# Editing a minibinder against a bacterial helix-turn-helix protein

The target, a bacterial helix-turn-helix protein: MELTSIGKNIRKFRHALSLRLEDLAEKAGLSVNYVGALERGEKFPSLGSFILIANALEVSADLLLADVLTAGYTVKESLLAEKLDGLSVPQRNQVYTVLDALLQTIQ

The starting binder: SAEAAKALEILPVLRDIVKHKLIRTGRDTPENLRKAMEAYRLMVRFVEENDATLEGLAEAASEIVRRVQ

Computed backbone of the complex, before any changes:
């Protein structure tokens, strides 16, 4: 299991929220040194610390594990299919239009 | 309204799909993640402020994204 991918994802989402390292540590209730070591891949988080960090970053845990969990992406696509169930064809097209627009933010 | 509630229910799923796509394709730079999160937040705000339907959100979507680029 590649520990550095989890730490890289923590740092990426922290930067996306414009949080300093000490801000994330405070929100998660963890020491700054510990969170820094996690982001640099020097330590593996305990389950409890991982949950605290995921909650502080306001992201689902599987996004932090995305590079090491193969099933997480498939589950998200299945959740979309579930949400689309019962929608009319025009409503499904409207959802896809919104998704396409969100995807255009990435270059 | 029930239509706005539906949009608000679907948007987090779309947000997560975009984030997963960024990670899987190696395009998950801090800037791309920031823009995706901001676009998502603006869409939620649009729905809440306008009691928007999926149709209304879809019609506004391109302009909302343009504002974060």
């Amino acid at each position: 299991m590649e520990l550095t991918s989890i730490g890289k994802n923590i740092r990426k989402f922290r930067h996306a929220l414009s949080l300093r390292l000490e801000d994330l540590a405070e929100k998660a209730g963890l020491s700054v040194n510990y969170v820094g070591a996690l982001e640099r891949g020097e330590k593996f988080p305990s389950l409890g610390s991982f949950i605290l960090i995921a909650n502080a970053l306001e992201v689902s845990a599987d996004l932090l594990l995305a590079d090491v969990l193969t099933a997480g992406y498939t589950v998200k696509e299945s959740l979309l299919a579930e949400k689309l169930d019962g929608l009319s064809v025009p409503q499904r097209n409207q959802v896809y239009t919104v998704l396409d627009a969100l995807l255009q933010t990435i270059q | 309204s029930a239509e706005a509630a539906k949009a608000l229910e679907i948007l987090p799923v779309l947000r997560d799909i975009v984030k997963h796509k960024l990670i899987r394709t190696g395009r998950d730079t801090p800037e791309n993640l920031r823009k995706a999160m901001e676009a998502y937040r603006l869409m939620v705000r649009f729905v809440e402020e306008n009691d928007a339907t999926l149709e209304g959100l879809a019609e506004a979507a391109s302009e909302i994204v343009r504002r974060v680029q």

Every structure and binding outcome here is computed, and none is measured.

Round 1. The edits are H20L+R24K, both in helix 1. H20 rests against the target's D62, L63, Y73 and K76, and R24 against its Y73. With H20L+R24K, predicted binding holds steady, so the starting design remains the baseline. L20 trades target D62 for A66, while K24 only grazes Y73. The edits may each be neutral, or they may cancel.

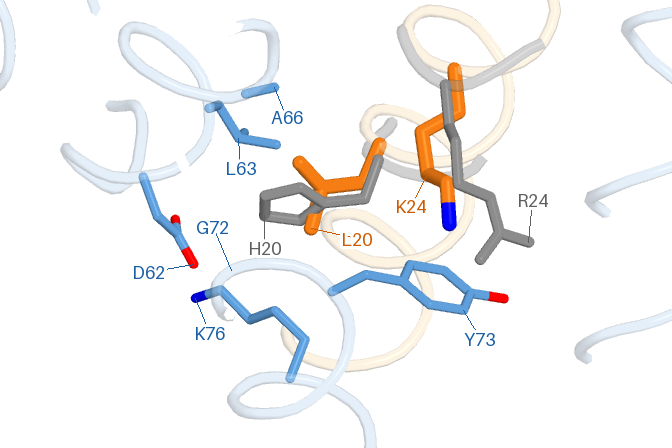
H20L+R24K beside target D62, L63, Y73 and K76, with old side chains gray, new ones orange and target residues blue. Each close-up shows one of several predicted models, with close polar atoms joined by dashes; the description keeps to bonds found in a majority of the models.

Round 2. H20L+L22A pairs the same histidine replacement with an edit at L22, which lies against target I106. What this pair produces is far tighter predicted binding, and it becomes the baseline. L20 meets target L63, Y73 and K76, and A22 still reaches I106, although binder R27 loses a hydrogen bond to target Q107. A smaller residue at 22 may let the helix settle more comfortably. Comparison with round 1 points toward L22A, but neither edit is tested alone.

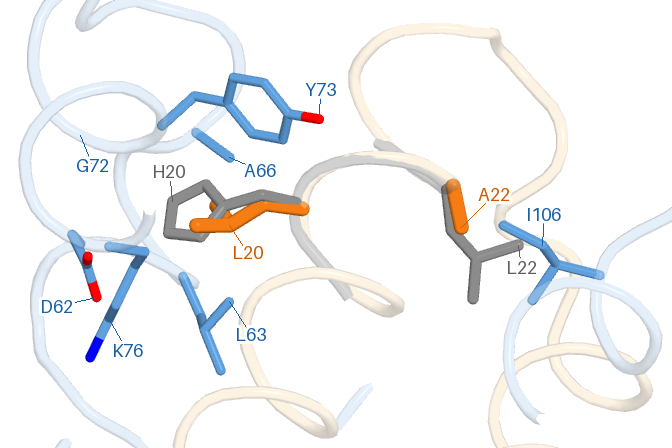
H20L+L22A with target L63, Y73, K76 and I106.

Round 3. Next is L14V+E55L+A61F. L14 sits among the target's L80, V95, V98 and L99, the backbone of E55 hydrogen-bonds to target Q94, and A61 touches target V98. Predicted binding goes down sharply. V14 reaches only L99, L55 touches Q94 without the hydrogen bond, and F61 stays on V98. Valine probably underfills the hydrophobic patch, though the other edits may share the blame.

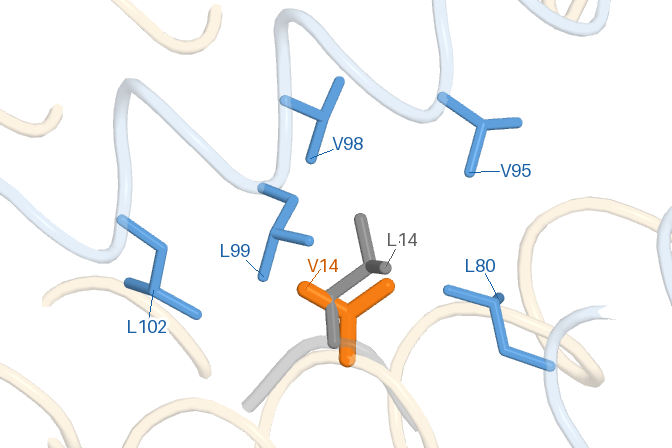
L14V among target L80, V95, V98 and L99.

Round 4. In I17W+D28S+N32W, the outgoing I17 contacts target K76 and L80, D28 forms a salt bridge with target K12, and N32 lies against target I106. This set underperforms the baseline by a wide predicted margin. The variant cannot be placed reliably, so its contacts are unknown. Crowding by two tryptophans and removal of a charge pair are both plausible causes.

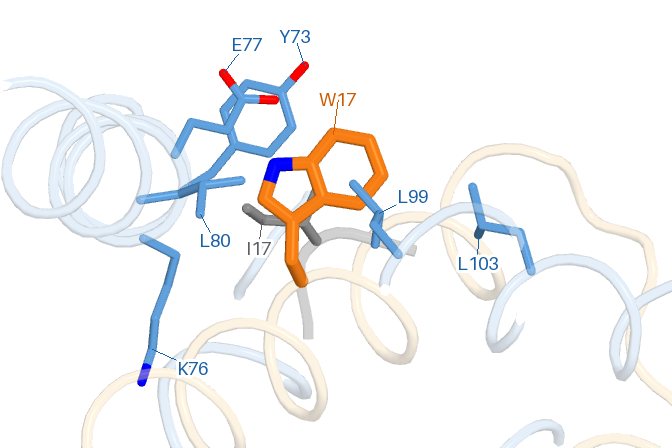
I17W near target Y73, K76, L80 and L99.

Round 5. The edits are K6D+A22W+M37W. K6 touches target L87 and hydrogen-bonds to the backbone of target K83, A22 meets target I106, and M37 brushes target L17. Carrying these edits, the design is predicted to be a far weaker binder than the baseline. D6 loses the hydrogen bond, W37 makes only faint contacts, and W22 spreads over target L103, T105 and I106. Binder V13 and V18 each lose a contact, suggesting that bulk at 22 displaces helix 1, though its effect is not isolated.

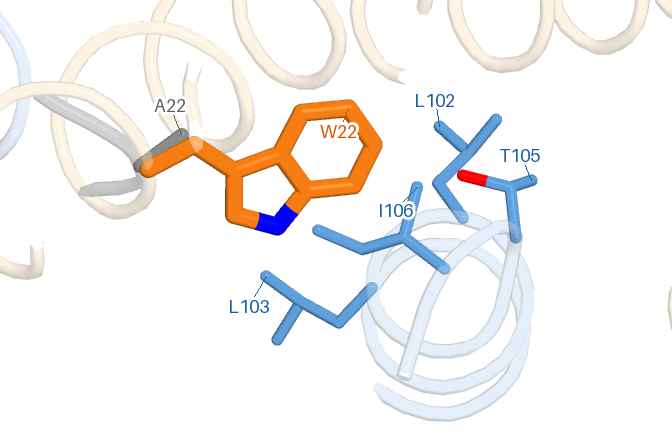
A22W beside target L103, T105 and I106.

Round 6. K6H+L14K+A58I alters K6, beside target K83 and L87; L14, in the hydrophobic patch; and A58, against target Q94 and T97. With these edits, predicted binding weakens greatly, and no dependable bound arrangement emerges. Burying a lysine charge among leucines and valines is generally costly, which makes L14K the leading suspect of the three.

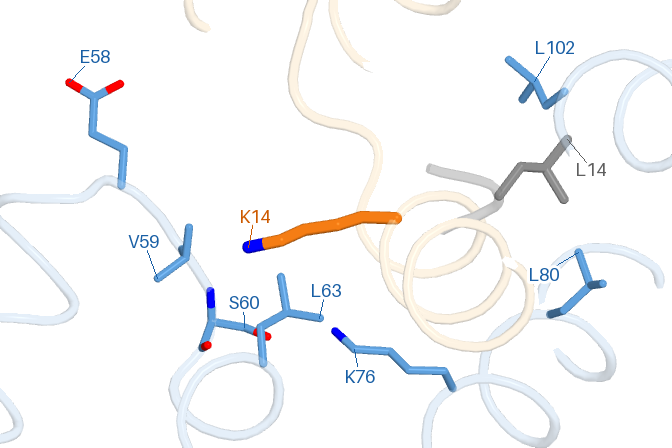
L14K, with the variant laid onto the baseline's pose, near target L63, K76, L80 and L102.

Round 7. K19L+Y40H replaces K19, which touches target L63, and Y40, which skims target L102. What the pair produces is tighter predicted binding, and both edits join the baseline. L19 contacts target F13 as well as L63, while H40 stays marginal. In helix 2, binder R34 and M37 gain contacts with target A16 and F13. Leucine plausibly suits this nonpolar surface better than lysine, although Y40H may contribute.

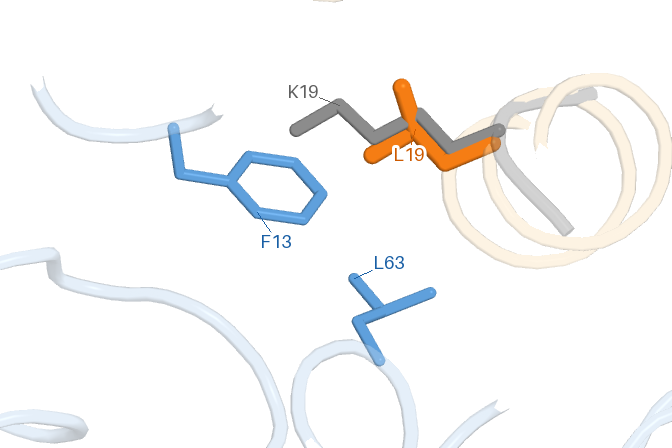
K19L with target F13 and L63.

Round 8. The edits are K35L+E55A. K35 leans on target T105, and E55 both touches and hydrogen-bonds to target Q94. Predicted binding stays put, as does the baseline. L35 keeps the T105 contact, and A55 retains the hydrogen bond while giving up the packing. That bond comes from the binder's backbone, which may explain why the glutamate side chain seems dispensable.

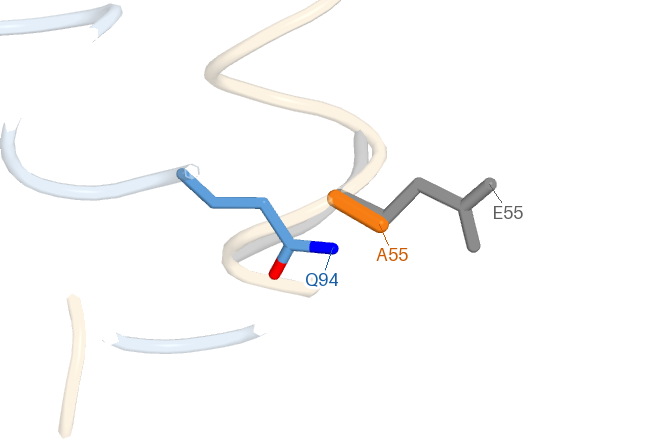
E55A beside target Q94.

Round 9. R27L+Q69M changes two loop residues: R27 lightly touches target I106 and Q107, and Q69 skirts target Q104 and T105. In the prediction, this set matches the baseline, and it is not kept. M69 settles against Q104 and L27 remains peripheral, while binder V65 loses target T105. These small exchanges at the rim appear to count for little.

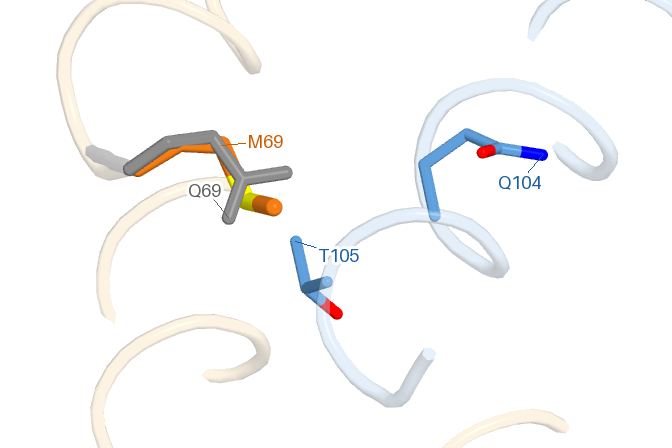
Q69M with target Q104 and T105.

Round 10. L14F+R34E edits L14, among target L80, V95, V98 and L99, and R34, against target A16. Carrying this pair, the design is expected to bind more weakly than the baseline. F14 keeps all those neighbors and adds target L102, and E34 still meets A16, but binder I17 loses target K76. The contacts do not clearly explain the decline; the ring may fit awkwardly, or the charge reversal may hurt.

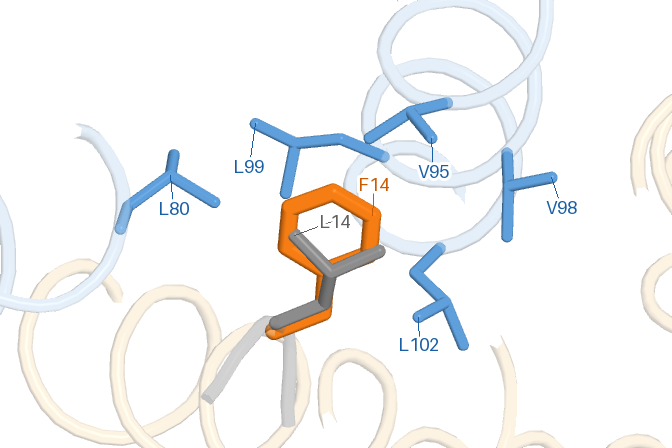
L14F among target L80, V95, V98, L99 and L102.

Round 11. Next is E3R+L20D+R24L. E3 hydrogen-bonds to target Q91, L20 lies on target L63, Y73 and K76, and R24 grazes Y73. With these edits, modelled binding weakens. R3 has no lasting contact, and L24 rests on Y73. D20 forms a salt bridge with K76, but binder D16 loses its own, and D20 sits near the negative target D62. Repulsion and lost polar contacts probably outweigh the new pairing.

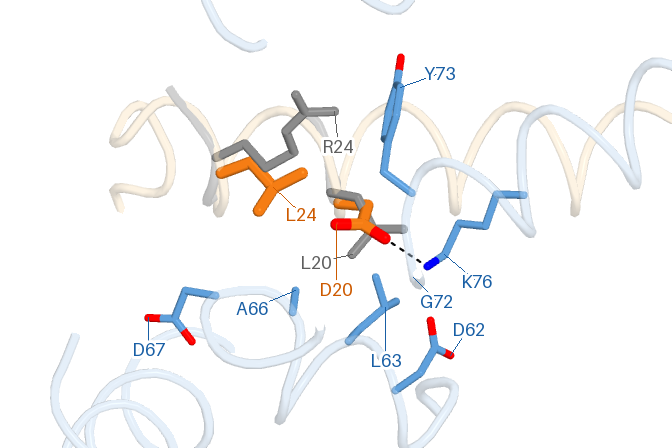
L20D+R24L near target D62, L63, Y73 and K76.

Round 12. R27K+A36V replaces R27, just in reach of target I106 and Q107, and A36, just in reach of target L102, T105 and I106. What the pair produces is essentially unaltered predicted binding, so the baseline stands. Both new residues keep the same faint contacts, consistent with conservative edits at lightly engaged positions.

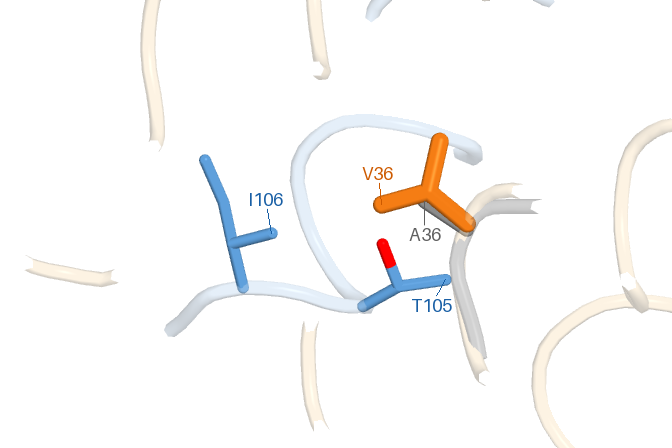
A36V beside target T105 and I106.

Round 13. In N32S+K35Y, the outgoing N32 contacts target I106 and K35 contacts target T105. Computed binding stays about level, and the edits are set aside. S32 and Y35 keep the same partners, suggesting that this stretch of helix 2 accepts some variation in size.

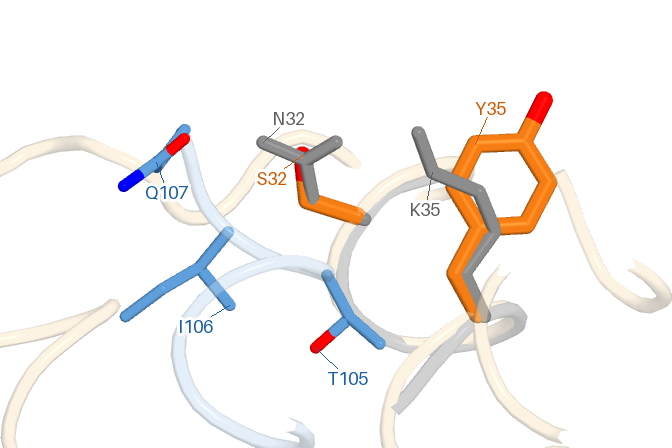
N32S+K35Y with target T105, I106 and Q107.

Round 14. The edits are D16E+K35M+V65I. D16 forms a salt bridge with target K76, K35 touches target T105, and V65 meets target A101 and T105. This set is predicted to outperform the baseline and replaces it. E16 keeps the bridge, hydrogen-bonds to target S60 and touches target L63. I65 adds target L102, and M35 stays on T105. Binder L14 also gains L102 and binder R15 bonds to the backbone of target E58, while binder E3 loses its hydrogen bond. Extra reach at 16 and 65 is a likely explanation, but the credit cannot be divided.

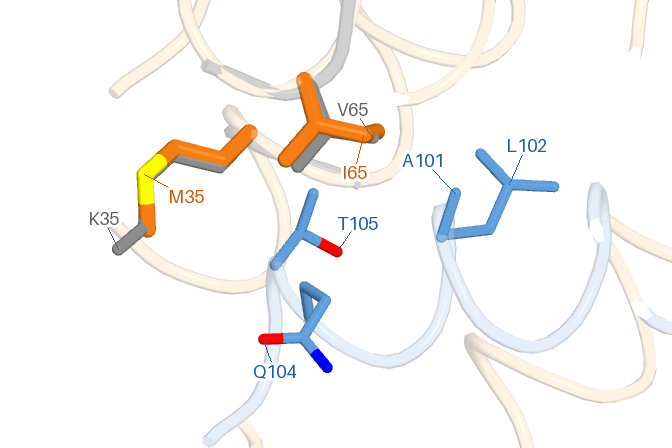
V65I+K35M beside target A101, L102 and T105.

Round 15. R15K+A39S changes R15, with its hydrogen bond to the backbone of target E58, and A39, which brushes target L102 and T105. Carrying these edits, the design is predicted to be a weaker binder than the baseline. K15 only skims E58, S39 remains marginal, and binder L14 loses L102. Lysine may lack the reach and geometry that let arginine make the bond.

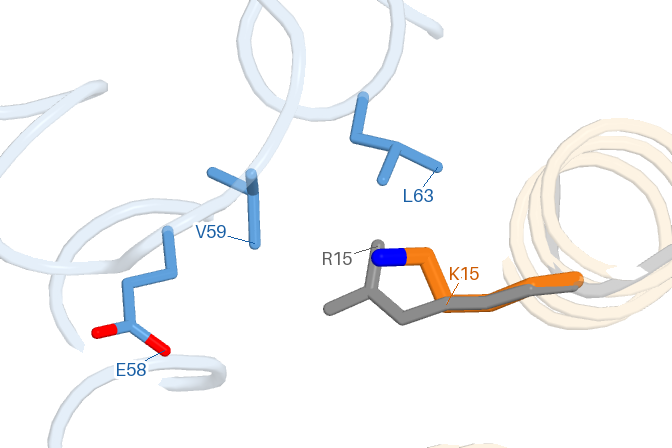
R15K near target E58, V59 and L63.

Round 16. V18L+L54H replaces V18, against target L102, L103 and I106, and L54, against target Q91 and V95. With this pair, predicted binding holds steady, and the baseline is unchanged. L18 keeps the same neighbors, while H54 exchanges V95 for target Q94. Position 18 appears to have room for a slightly larger aliphatic side chain.

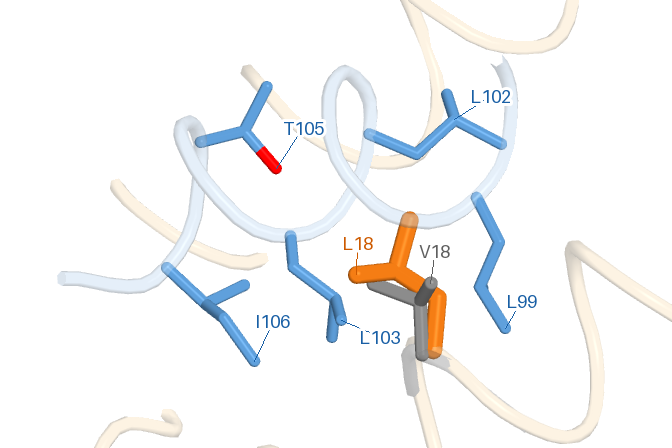
V18L with target L102, L103 and I106.

Round 17. The edits are R15Y+L20Y+R24E. R15 bonds to target E58, L20 contacts target L63, Y73 and K76, and R24 rests on Y73. What they produce is far weaker predicted binding. Y20 makes broad contact and hydrogen-bonds to target D62, but Y15 loses the E58 bond and E24 leaves the target. Binder E16 and I23 both lose L63, so the tyrosine at 20 may gain its contacts at its neighbors' expense.

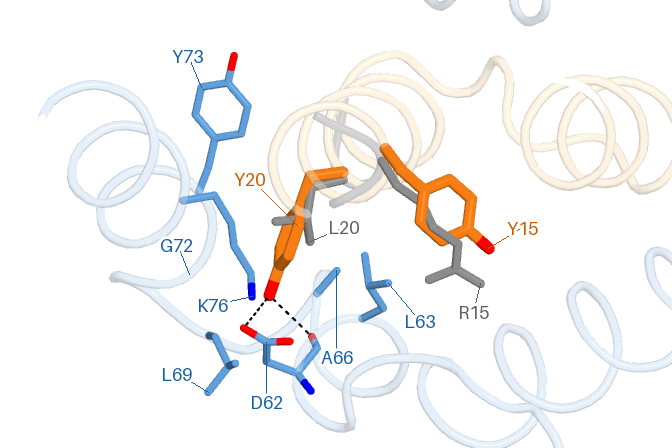
L20Y+R15Y near target D62, L63, Y73 and K76.

The best design overall is the baseline from round 14, carrying D16E+K19L+H20L+L22A+K35M+Y40H+V65I. It is predicted to bind far better than the start, with a confidently modelled interface.

Its sequence: SAEAAKALEILPVLREIVLLKAIRTGRDTPENLRMAMEAHRLMVRFVEENDATLEGLAEAASEIIRRVQ

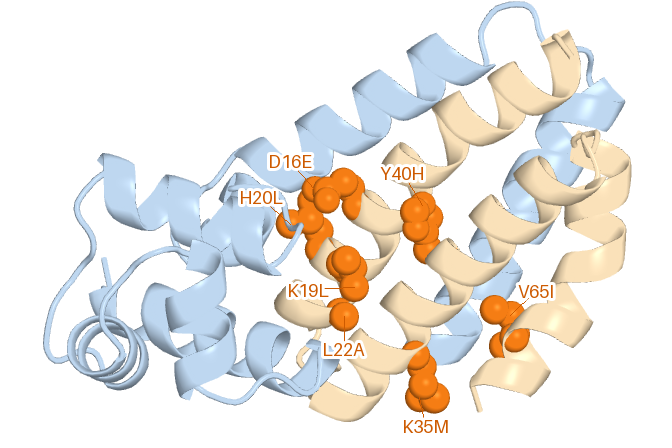
The whole final complex, with the target pale blue, the binder pale orange and side chains that differ from the start as orange spheres.

The predictions favor an aliphatic face on binder helix 1, sized to fit. They favor leucine at 14 for the target's L80, V95, V98, L99 and L102, leucines at 19 and 20 around target L63, isoleucine at 17, valine or leucine at 18, and a small alanine at 22 against target I106. Binder M43, L57 and I65 extend this face along target V98 to T105.

Around that core, the favored design pairs binder E9, E16 and D28 with target K83, K76 and K12, and offers binder K6 and R15 to the target's backbone. Binder positions 27, 35 and 69 appear tolerant. Because the edits come in groups, the warnings are inferences: avoid shrinking, enlarging or charging position 14, tryptophan at 17 or 22, aspartate or tyrosine at 20, and replacing the arginine at 15.